User: Which surface of the halobacterial output domain-containing protein from Halobellus does this 91-residue minibinder cover? Here are the two chains.
Target sequence: MKERPEQAVYRYDWEDVPPSVAVVEALSDSTGRDSTDLPTLNDSIDPDALDALCSDSTNDREAVTVTFAYADHTVTVLGDGAVVLDRDRTAHRLDQ
Starting binder, the first parent: SLKNFEEDIDFIFKGGNSISMVLSLKNLSLKKLRAARRIAEQMKDGVPEVPPEPNITNEEVLKLIKEVKGKKGILAVIDALKEFVEKLEAQ

Predicted complex (target, then binder):
Amino acid sequence: MKERPEQAVYRYDWEDVPPSVAVVEALSDSTGRDSTDLPTLNDSIDPDALDALCSDSTNDREAVTVTFAYADHTVTVLGDGAVVLDRDRTAHRLDQ
Amino acid sequence: SLKNFEEDIDFIFKGGNSISMVLSLKNLSLKKLRAARRIAEQMKDGVPEVPPEPNITNEEVLKLIKEVKGKKGILAVIDALKEFVEKLEAQ
């Protein structure tokens, strides 16, 4: 039996995919839920501001990090292209 | 652009509603600071964390850190960073 990992890491090129789109795609892939079944991202964070803050990562500039709660996960977006999904332990604890 | 600074100084902003962000000194720009300010407005009742100061020798950076430590609130810190970047880009 394969367990769902508590953390999933996805890699994107911010020149190709906006961070806001990448977050939704990563959660859809990680959870197996269709993107239309996920909560609206704008209710968790300003997606235009997220994109503007993080999307400038195609050079050696890095170390912008945004972390927010979304879809029962703690989501971390890094300027270098990574999207890190940590399952929300508080919500999952109630489900234990 | 601030890429010529050797110090790894991070400015950490944690909001009361689970939003946080980390801005590296060497990756600051006015465009990024404007976006960071929009996110900071969502953070509600957050406080900035004092940056670690391992071995800061640059006097302009030391002055910035001292100014940031005197600010109360995330928006005030971001505005101080914007002023710092504006002065450097005016050179």

Expert: It covers a helix, a strand and the loops beside them. The target's helix offers small, greasy residues, A49, A52 and L53. Its strand from V64 to F68 has an exposed edge, and acidic D46 and D56 sit in loops. The binder's second strand pairs with that edge, backbone to backbone: S20 with target T67, V22 with target T65, S24 with target A63. Its first helix lies on the target's helix through A35 and I39, while R38 forms a salt bridge with target D46. These structures and binding effects are all computed, and only experiments could confirm them.

User: Take a mutant with L23V on the strand and R38K, I39T and Q42T on helix 1. What do the old residues do, and what happens?

Expert: L23 lightly touches target L53, A63 and V64. R38 pairs with target D46 and rests on target A49, I39 packs against target A49 and L53, and Q42 contacts target I45 and D46, with a side-chain hydrogen bond to the D46 backbone. Computed binding goes down sharply, so the parent stays. The model finds no dependable placement for the mutant, so its new contacts can't be read. One plausible factor is I39T, which puts a more polar side chain against greasy target residues.

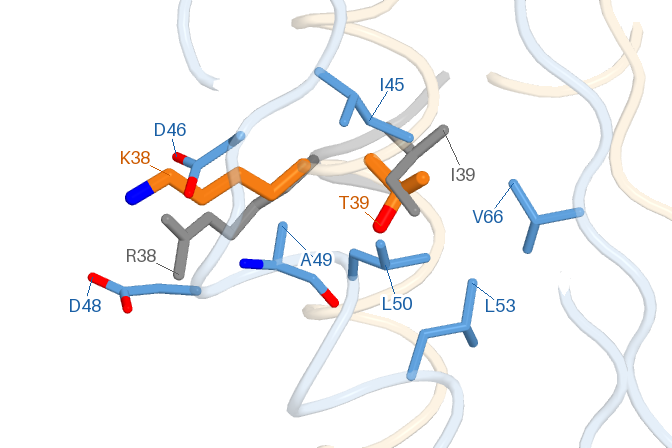
R38K and I39T with target I45, D46, D48, A49, L50, L53 and V66; old side chains are gray, new ones orange and target residues blue. In every panel, a dashed line is a polar contact in that particular model; the discussion ignores those that don't recur across predictions.

User: What about I19Y and S20K on the strand, with A35L on the helix?

Expert: I19 has only light contacts with target S44, I45, T67 and F68. S20 makes its backbone bond to target T67, and A35 sits against target A49, A52 and L53. The predicted effect is strongly negative, and the parent is kept. The binder shifts: V22 now pairs with target T67 and S24 with target T65, while the S20 and A63 pairings disappear. L35 keeps target A52 and L53 but loses A49. Leucine's extra bulk may fit poorly there, though the three substitutions can't be separated.

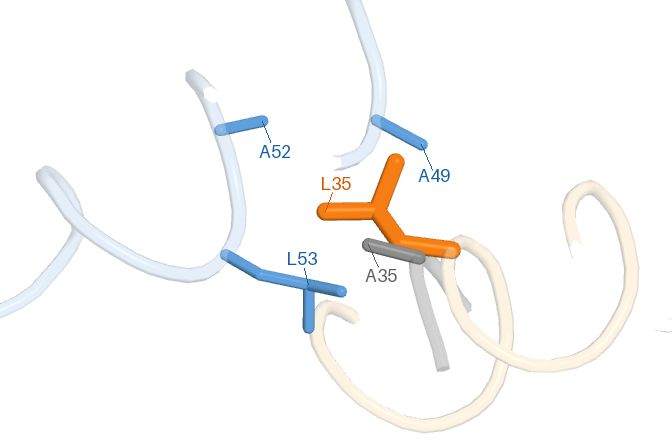
A35L beside target A49, A52 and L53.

User: Now L23T on the strand, K32Y and R38Q on helix 1. K32 packs against target D56, R38 pairs with target D46, and L23 grazes target L53, A63 and V64. Does the mutant hold up?

Expert: No, predicted affinity decreases by a large margin and the parent remains. No trustworthy pose emerges to show what the new residues touch. K32Y and R38Q each remove a positive charge near a target acid, which probably counts against the mutant.

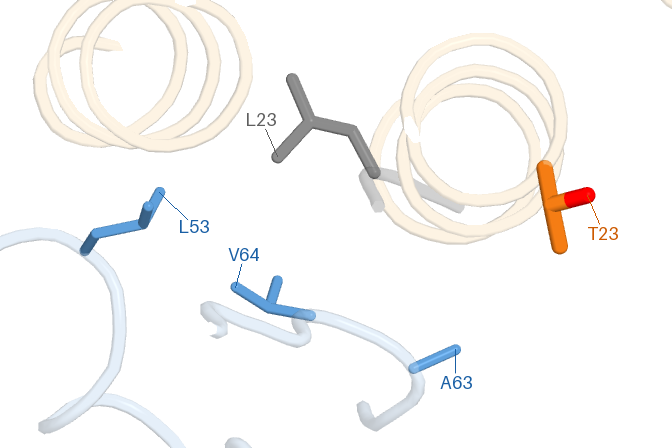
L23T, laid onto the parent's pose, with target L53, A63 and V64.

User: Suppose the substitutions are I19T on the strand and A36S, I39L and Q42L on the helix.

Expert: I19 and A36 touch the target only lightly, A36 at L53. I39 packs on target A49 and L53, and Q42 holds the D46 backbone through its side chain. With all four changed, computed binding drops steeply, and the parent is unchanged. The new contacts are unresolved because the modelled placement is unreliable. Leucine at 42 cannot make glutamine's hydrogen bond, a likely part of the loss.

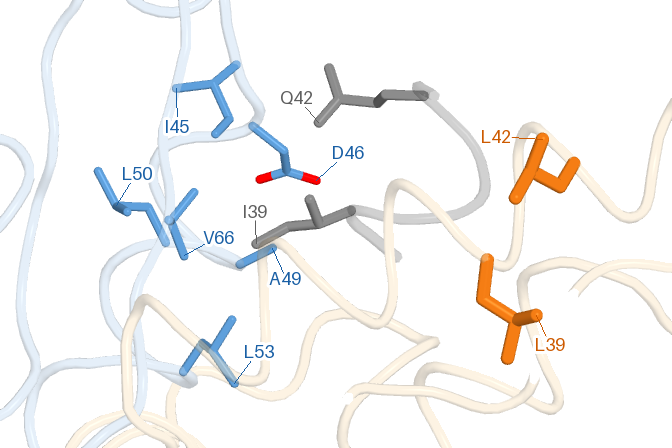
I39L and Q42L, laid onto the parent's pose, with target I45, D46, A49, L50, L53 and V66.

User: What does N27G in the loop do, together with K32Y and I39V on helix 1?

Expert: N27 just reaches target R61, K32 lies against target D56, and I39 packs on target A49 and L53. The predicted effect is negative, plainly though not drastically, so the parent carries on. G27 brushes target N59 and A63, Y32 moves its packing to target L53, and V39 keeps A49 but loses L53. Valine's smaller side chain may explain that lost contact; which substitution costs most is unknown.

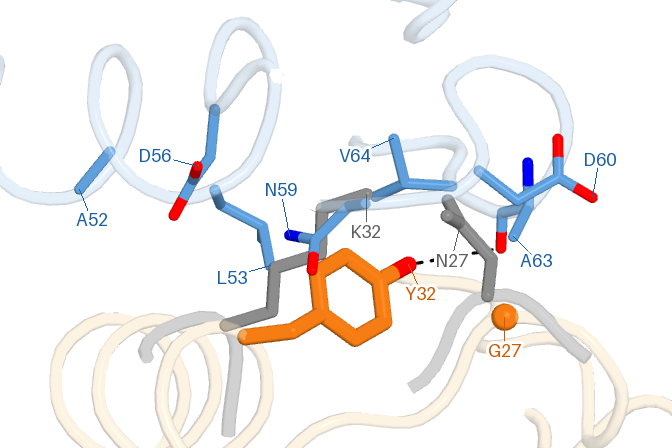
N27G and K32Y with target A52, L53, D56, N59, D60, A63 and V64.

User: And I19N, M21I and L23F on the strand, plus K26N in the loop?

Expert: I19 and L23 make light contacts, M21 packs on target V66, and K26 touches nothing steadily. Predicted affinity falls heavily, and the parent stays. N19 does gain something: it packs on target F68 and its side chain bonds to the A69 backbone. I21 only grazes target L53 and T65, while F23 and N26 have no steady contact. Elsewhere, S24 loses its pairing with target A63, and A35 loses target A52. Those losses may outweigh what N19 gains.

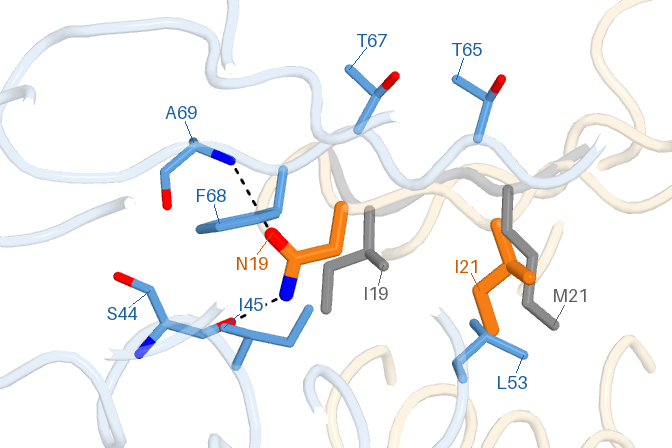
I19N and M21I near target S44, I45, L53, T65, T67, F68 and A69.

User: Consider S20N and M21F on the strand, E41K on helix 1 and A90K on helix 3.

Expert: S20 pairs through its backbone with target T67, and M21 packs on target V66. E41 and A90 have no steady target contact. For this mutant, computed binding goes down a great deal; the parent is retained. Its pose is too uncertain to assign contacts, and nothing in the old ones singles out a cause.

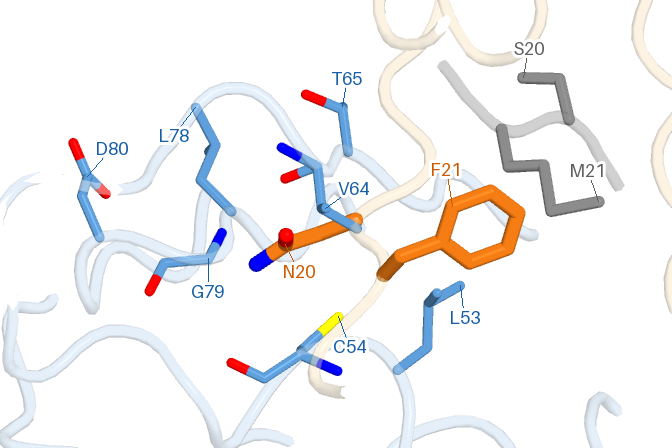
S20N and M21F, laid onto the parent's pose, with target L53, C54, V64, T65, L78, G79 and D80.

User: How about I19F and S20T on the strand, K26E in the loop and R38K on the helix? Here R38 gives up its place opposite target D46 to another positive residue.

Expert: I19 starts with light contacts, S20 with its backbone bond to target T67, and K26 with nothing steady. Predicted affinity barely moves, so the parent is not replaced. F19 packs on target I45 and F68, and T20 keeps the backbone bond. K38 still rests on target A49 but loses the salt bridge, while E26 sits near target E62, a like charge. Gains and losses may roughly cancel.

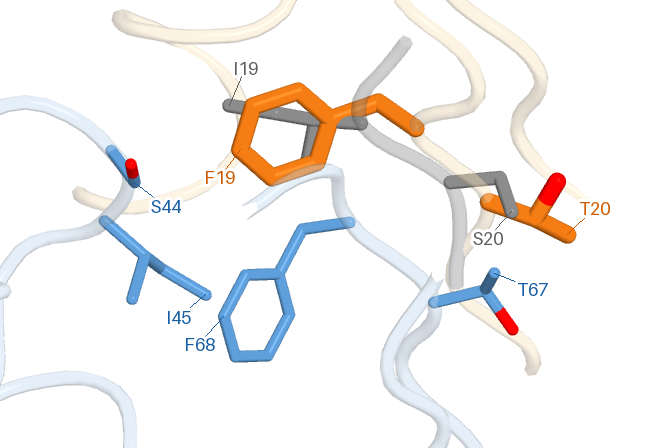
I19F and S20T with target S44, I45, T67 and F68.

User: Next, V22F and L23Y on the strand, N27M in the loop and R38Y on the helix.

Expert: V22 bonds backbone to backbone with target T65, L23 and N27 touch the target lightly, and R38 pairs with target D46. The predicted effect is severely negative, and the parent stands. The modelled complex is too unsettled to show replacement contacts. Tyrosine at 38 lacks the positive charge that faces target D46, which may contribute.

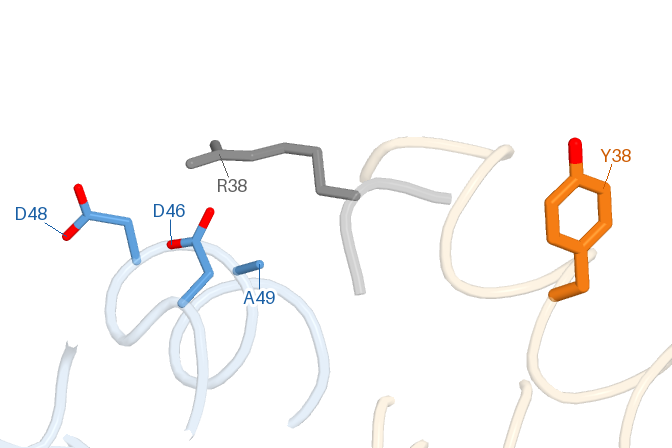
R38Y, laid onto the parent's pose, with target D46, D48 and A49.

User: What if S18A and I19V change the strand, N27I the loop and Q42I the helix?

Expert: S18, I19 and N27 all contact the target weakly, S18 at T67, F68 and A69. Q42 does more, packing on target I45 and D46 and bonding to the D46 backbone. Computed binding again goes down sharply, leaving the parent in place. No new contact can be named with confidence. Isoleucine has no side-chain group to replace the bond at target D46, a probable weakness.

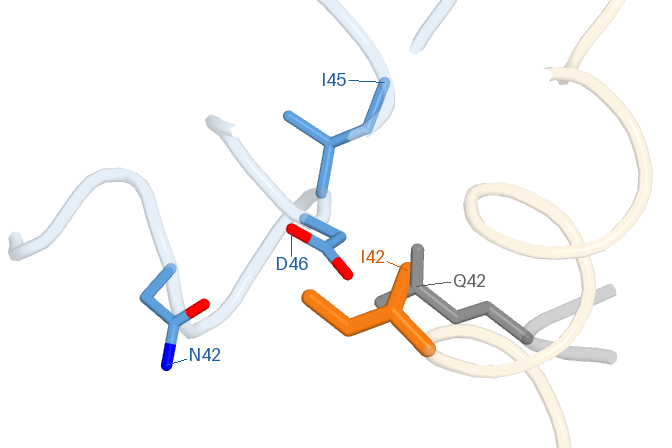
Q42I with target N42, I45 and D46.

User: Then S1E at the start of the chain, with A35L, A36M and Q42S on helix 1?

Expert: S1 touches nothing. A35 packs on target A49, A52 and L53, A36 grazes target L53, and Q42 holds the D46 backbone. Predicted affinity decreases greatly, and the parent is kept. The mutant's placement can't be trusted, so its contacts are unknown. Larger residues at 35 and 36 may crowd the target's helix, but the substitutions were not tested apart.

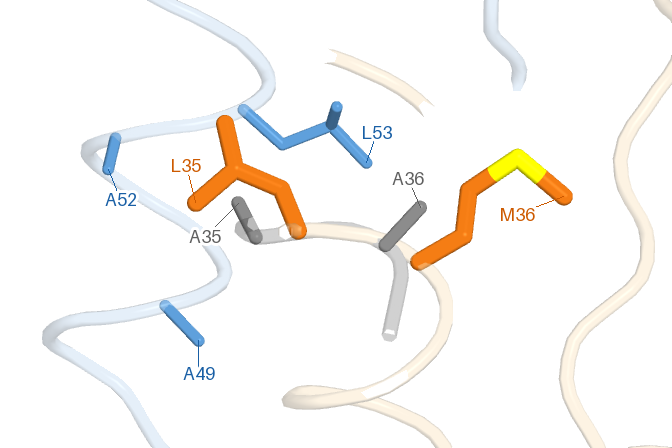
A35L and A36M with target A49, A52 and L53.

User: Try D8N in a loop, K32R on helix 1 and E60D on helix 2. Only K32 touches the target, at D56.

Expert: Computed binding goes up, and this mutant becomes the new parent. R32 still packs on target D56, adds target L53, and its side chain bonds to the L53 backbone. I39 also gains target I45. N8 and D60 touch nothing, so K32R is the likeliest source of the gain, though it isn't isolated. Arginine keeps the positive charge near D56 and can form more hydrogen bonds than lysine.

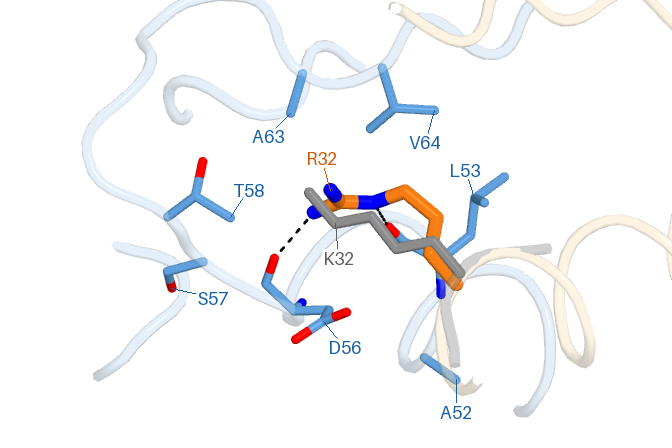
K32R with target A52, L53, D56, S57, T58, A63 and V64.

User: On that new parent, what do I19Q and V22T on the strand and A36Q on the helix do?

Expert: I19 lightly touches target S44, T67 and F68, V22 pairs with and packs on target T65, and A36 grazes target L53. The predicted effect is strongly negative, so the K32R parent stays. The model doesn't commit to a pose, leaving the new contacts open. All three substitutions add polarity, which may suit the greasier neighbors poorly.

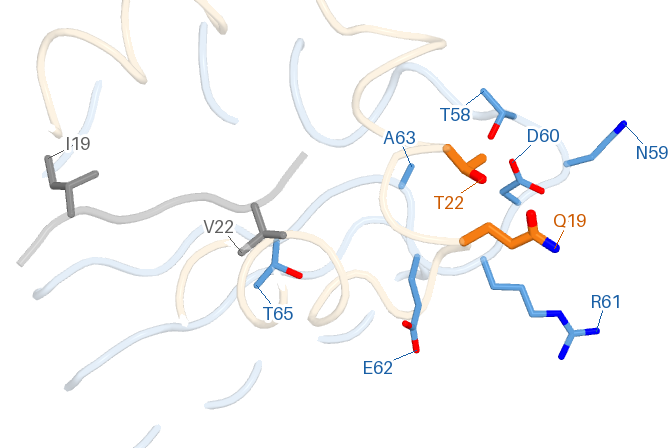
I19Q and V22T, laid onto the parent's pose, with target T58, N59, D60, R61, E62, A63 and T65.

User: And S20Y and M21L on the strand, with I39F on the helix?

Expert: S20 pairs with target T67, M21 packs on target V66, and I39 packs on target I45, A49 and L53. Predicted affinity drops by a wide margin, and the parent is unchanged. Yet Y20 keeps its backbone bond and adds packing on T67, L21 moves to target L53, and F39 keeps all its old partners and adds target D46. The contacts don't explain this loss.

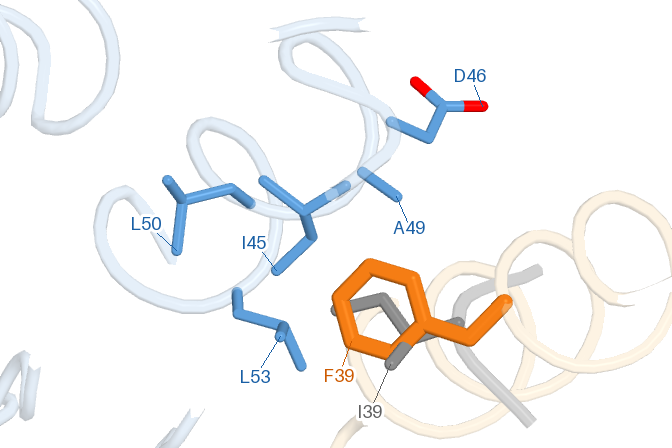
I39F with target I45, D46, A49, L50 and L53.

User: Now M21I on the strand, N27A in the loop, T57K in another loop and K69R on helix 2. In this parent, N27 bonds to target D60 and packs on D60 and A63.

Expert: M21 packs on target V66, while T57 and K69 touch nothing. Computed binding goes up, and this mutant takes over as the parent. I21 packs on target L53, and A27 only brushes target E62, A63 and V64. K57 and R69 still make no contact, and I39 loses target L53. I21's greasy contact with L53 may help, but the contacts don't settle which substitution matters.

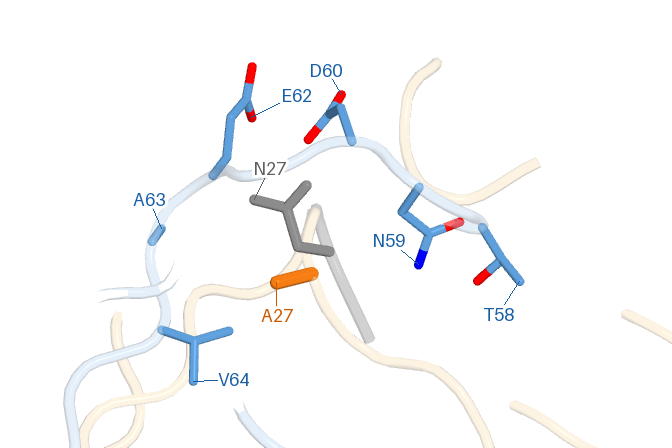
N27A with target T58, N59, D60, E62, A63 and V64.

User: With that parent, what about K3E in a loop and A35M and I39L on the helix?

Expert: K3 is clear of the target, A35 packs on target A49, A52 and L53, and I39 packs on target I45 and A49. The predicted effect is negative, to a plain degree, so the parent remains. E3 touches nothing, and M35 and L39 keep the same partners as before. Only Q42 loses its packing on target I45, which is too little to explain the result.

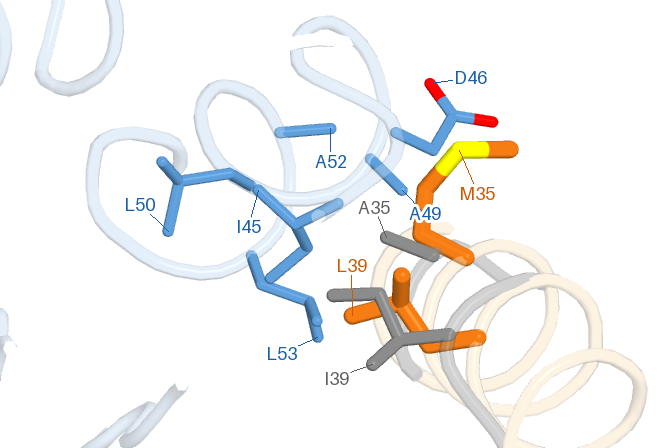
A35M and I39L with target I45, D46, A49, L50, A52 and L53.

User: Which design is the best overall?

Expert: It is the parent carrying D8N, K32R, E60D, M21I, N27A, T57K and K69R. Its computed binding is far above the starting design's, and its modelled interface is confident. R32's side chain now bonds to the backbones of target L53 and D56.
Final binder: SLKNFEENIDFIFKGGNSISIVLSLKALSLKRLRAARRIAEQMKDGVPEVPPEPNIKNEDVLKLIKEVRGKKGILAVIDALKEFVEKLEAQ

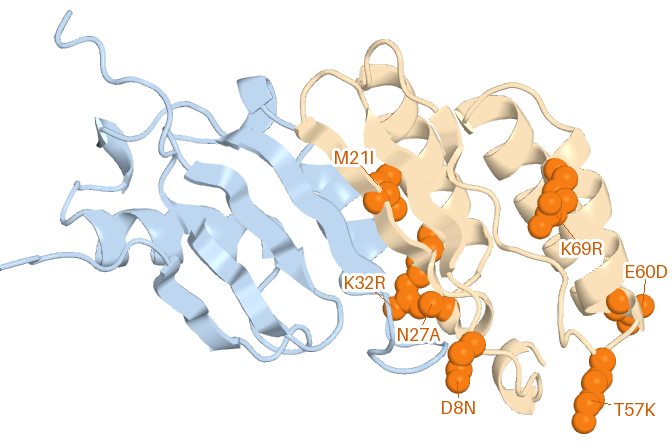
The final complex, with the target pale blue, the binder pale orange and the side chains that differ from the start as orange spheres.

User: So what does this target want from a binder?

Expert: The predictions favor a strand that pairs with the target's edge at A63, T65 and T67, through the backbones of S24, V22 and S20. Beside it, they favor greasy side chains at 21 and 23. Isoleucine is in the best design at 21, though it also appears in a mutant that falls sharply, and leucine at 23 is never replaced without a loss.

On the helix, they favor a positive charge at 32 near target D56. Arginine is in the best design, and both mutants with tyrosine there lose. Position 38 also suits a positive charge, facing target D46: mutants with glutamine or tyrosine fall sharply, while lysine appears in one sharp loss and one near-tie. Glutamine at 42 reaches the D46 backbone, and every mutant that replaces it loses heavily.

Alanine at 35 fits closely against target A49, A52 and L53, and mutants with leucine or methionine there do worse. Isoleucine at 39 suits the greasy patch, since threonine, valine, leucine and phenylalanine all appear only in losing mutants. What to avoid, then, is bulk at 35, lost charge at 32 or 38, and a lost hydrogen bond at 42. Because substitutions came in groups, these are leanings, not isolated effects.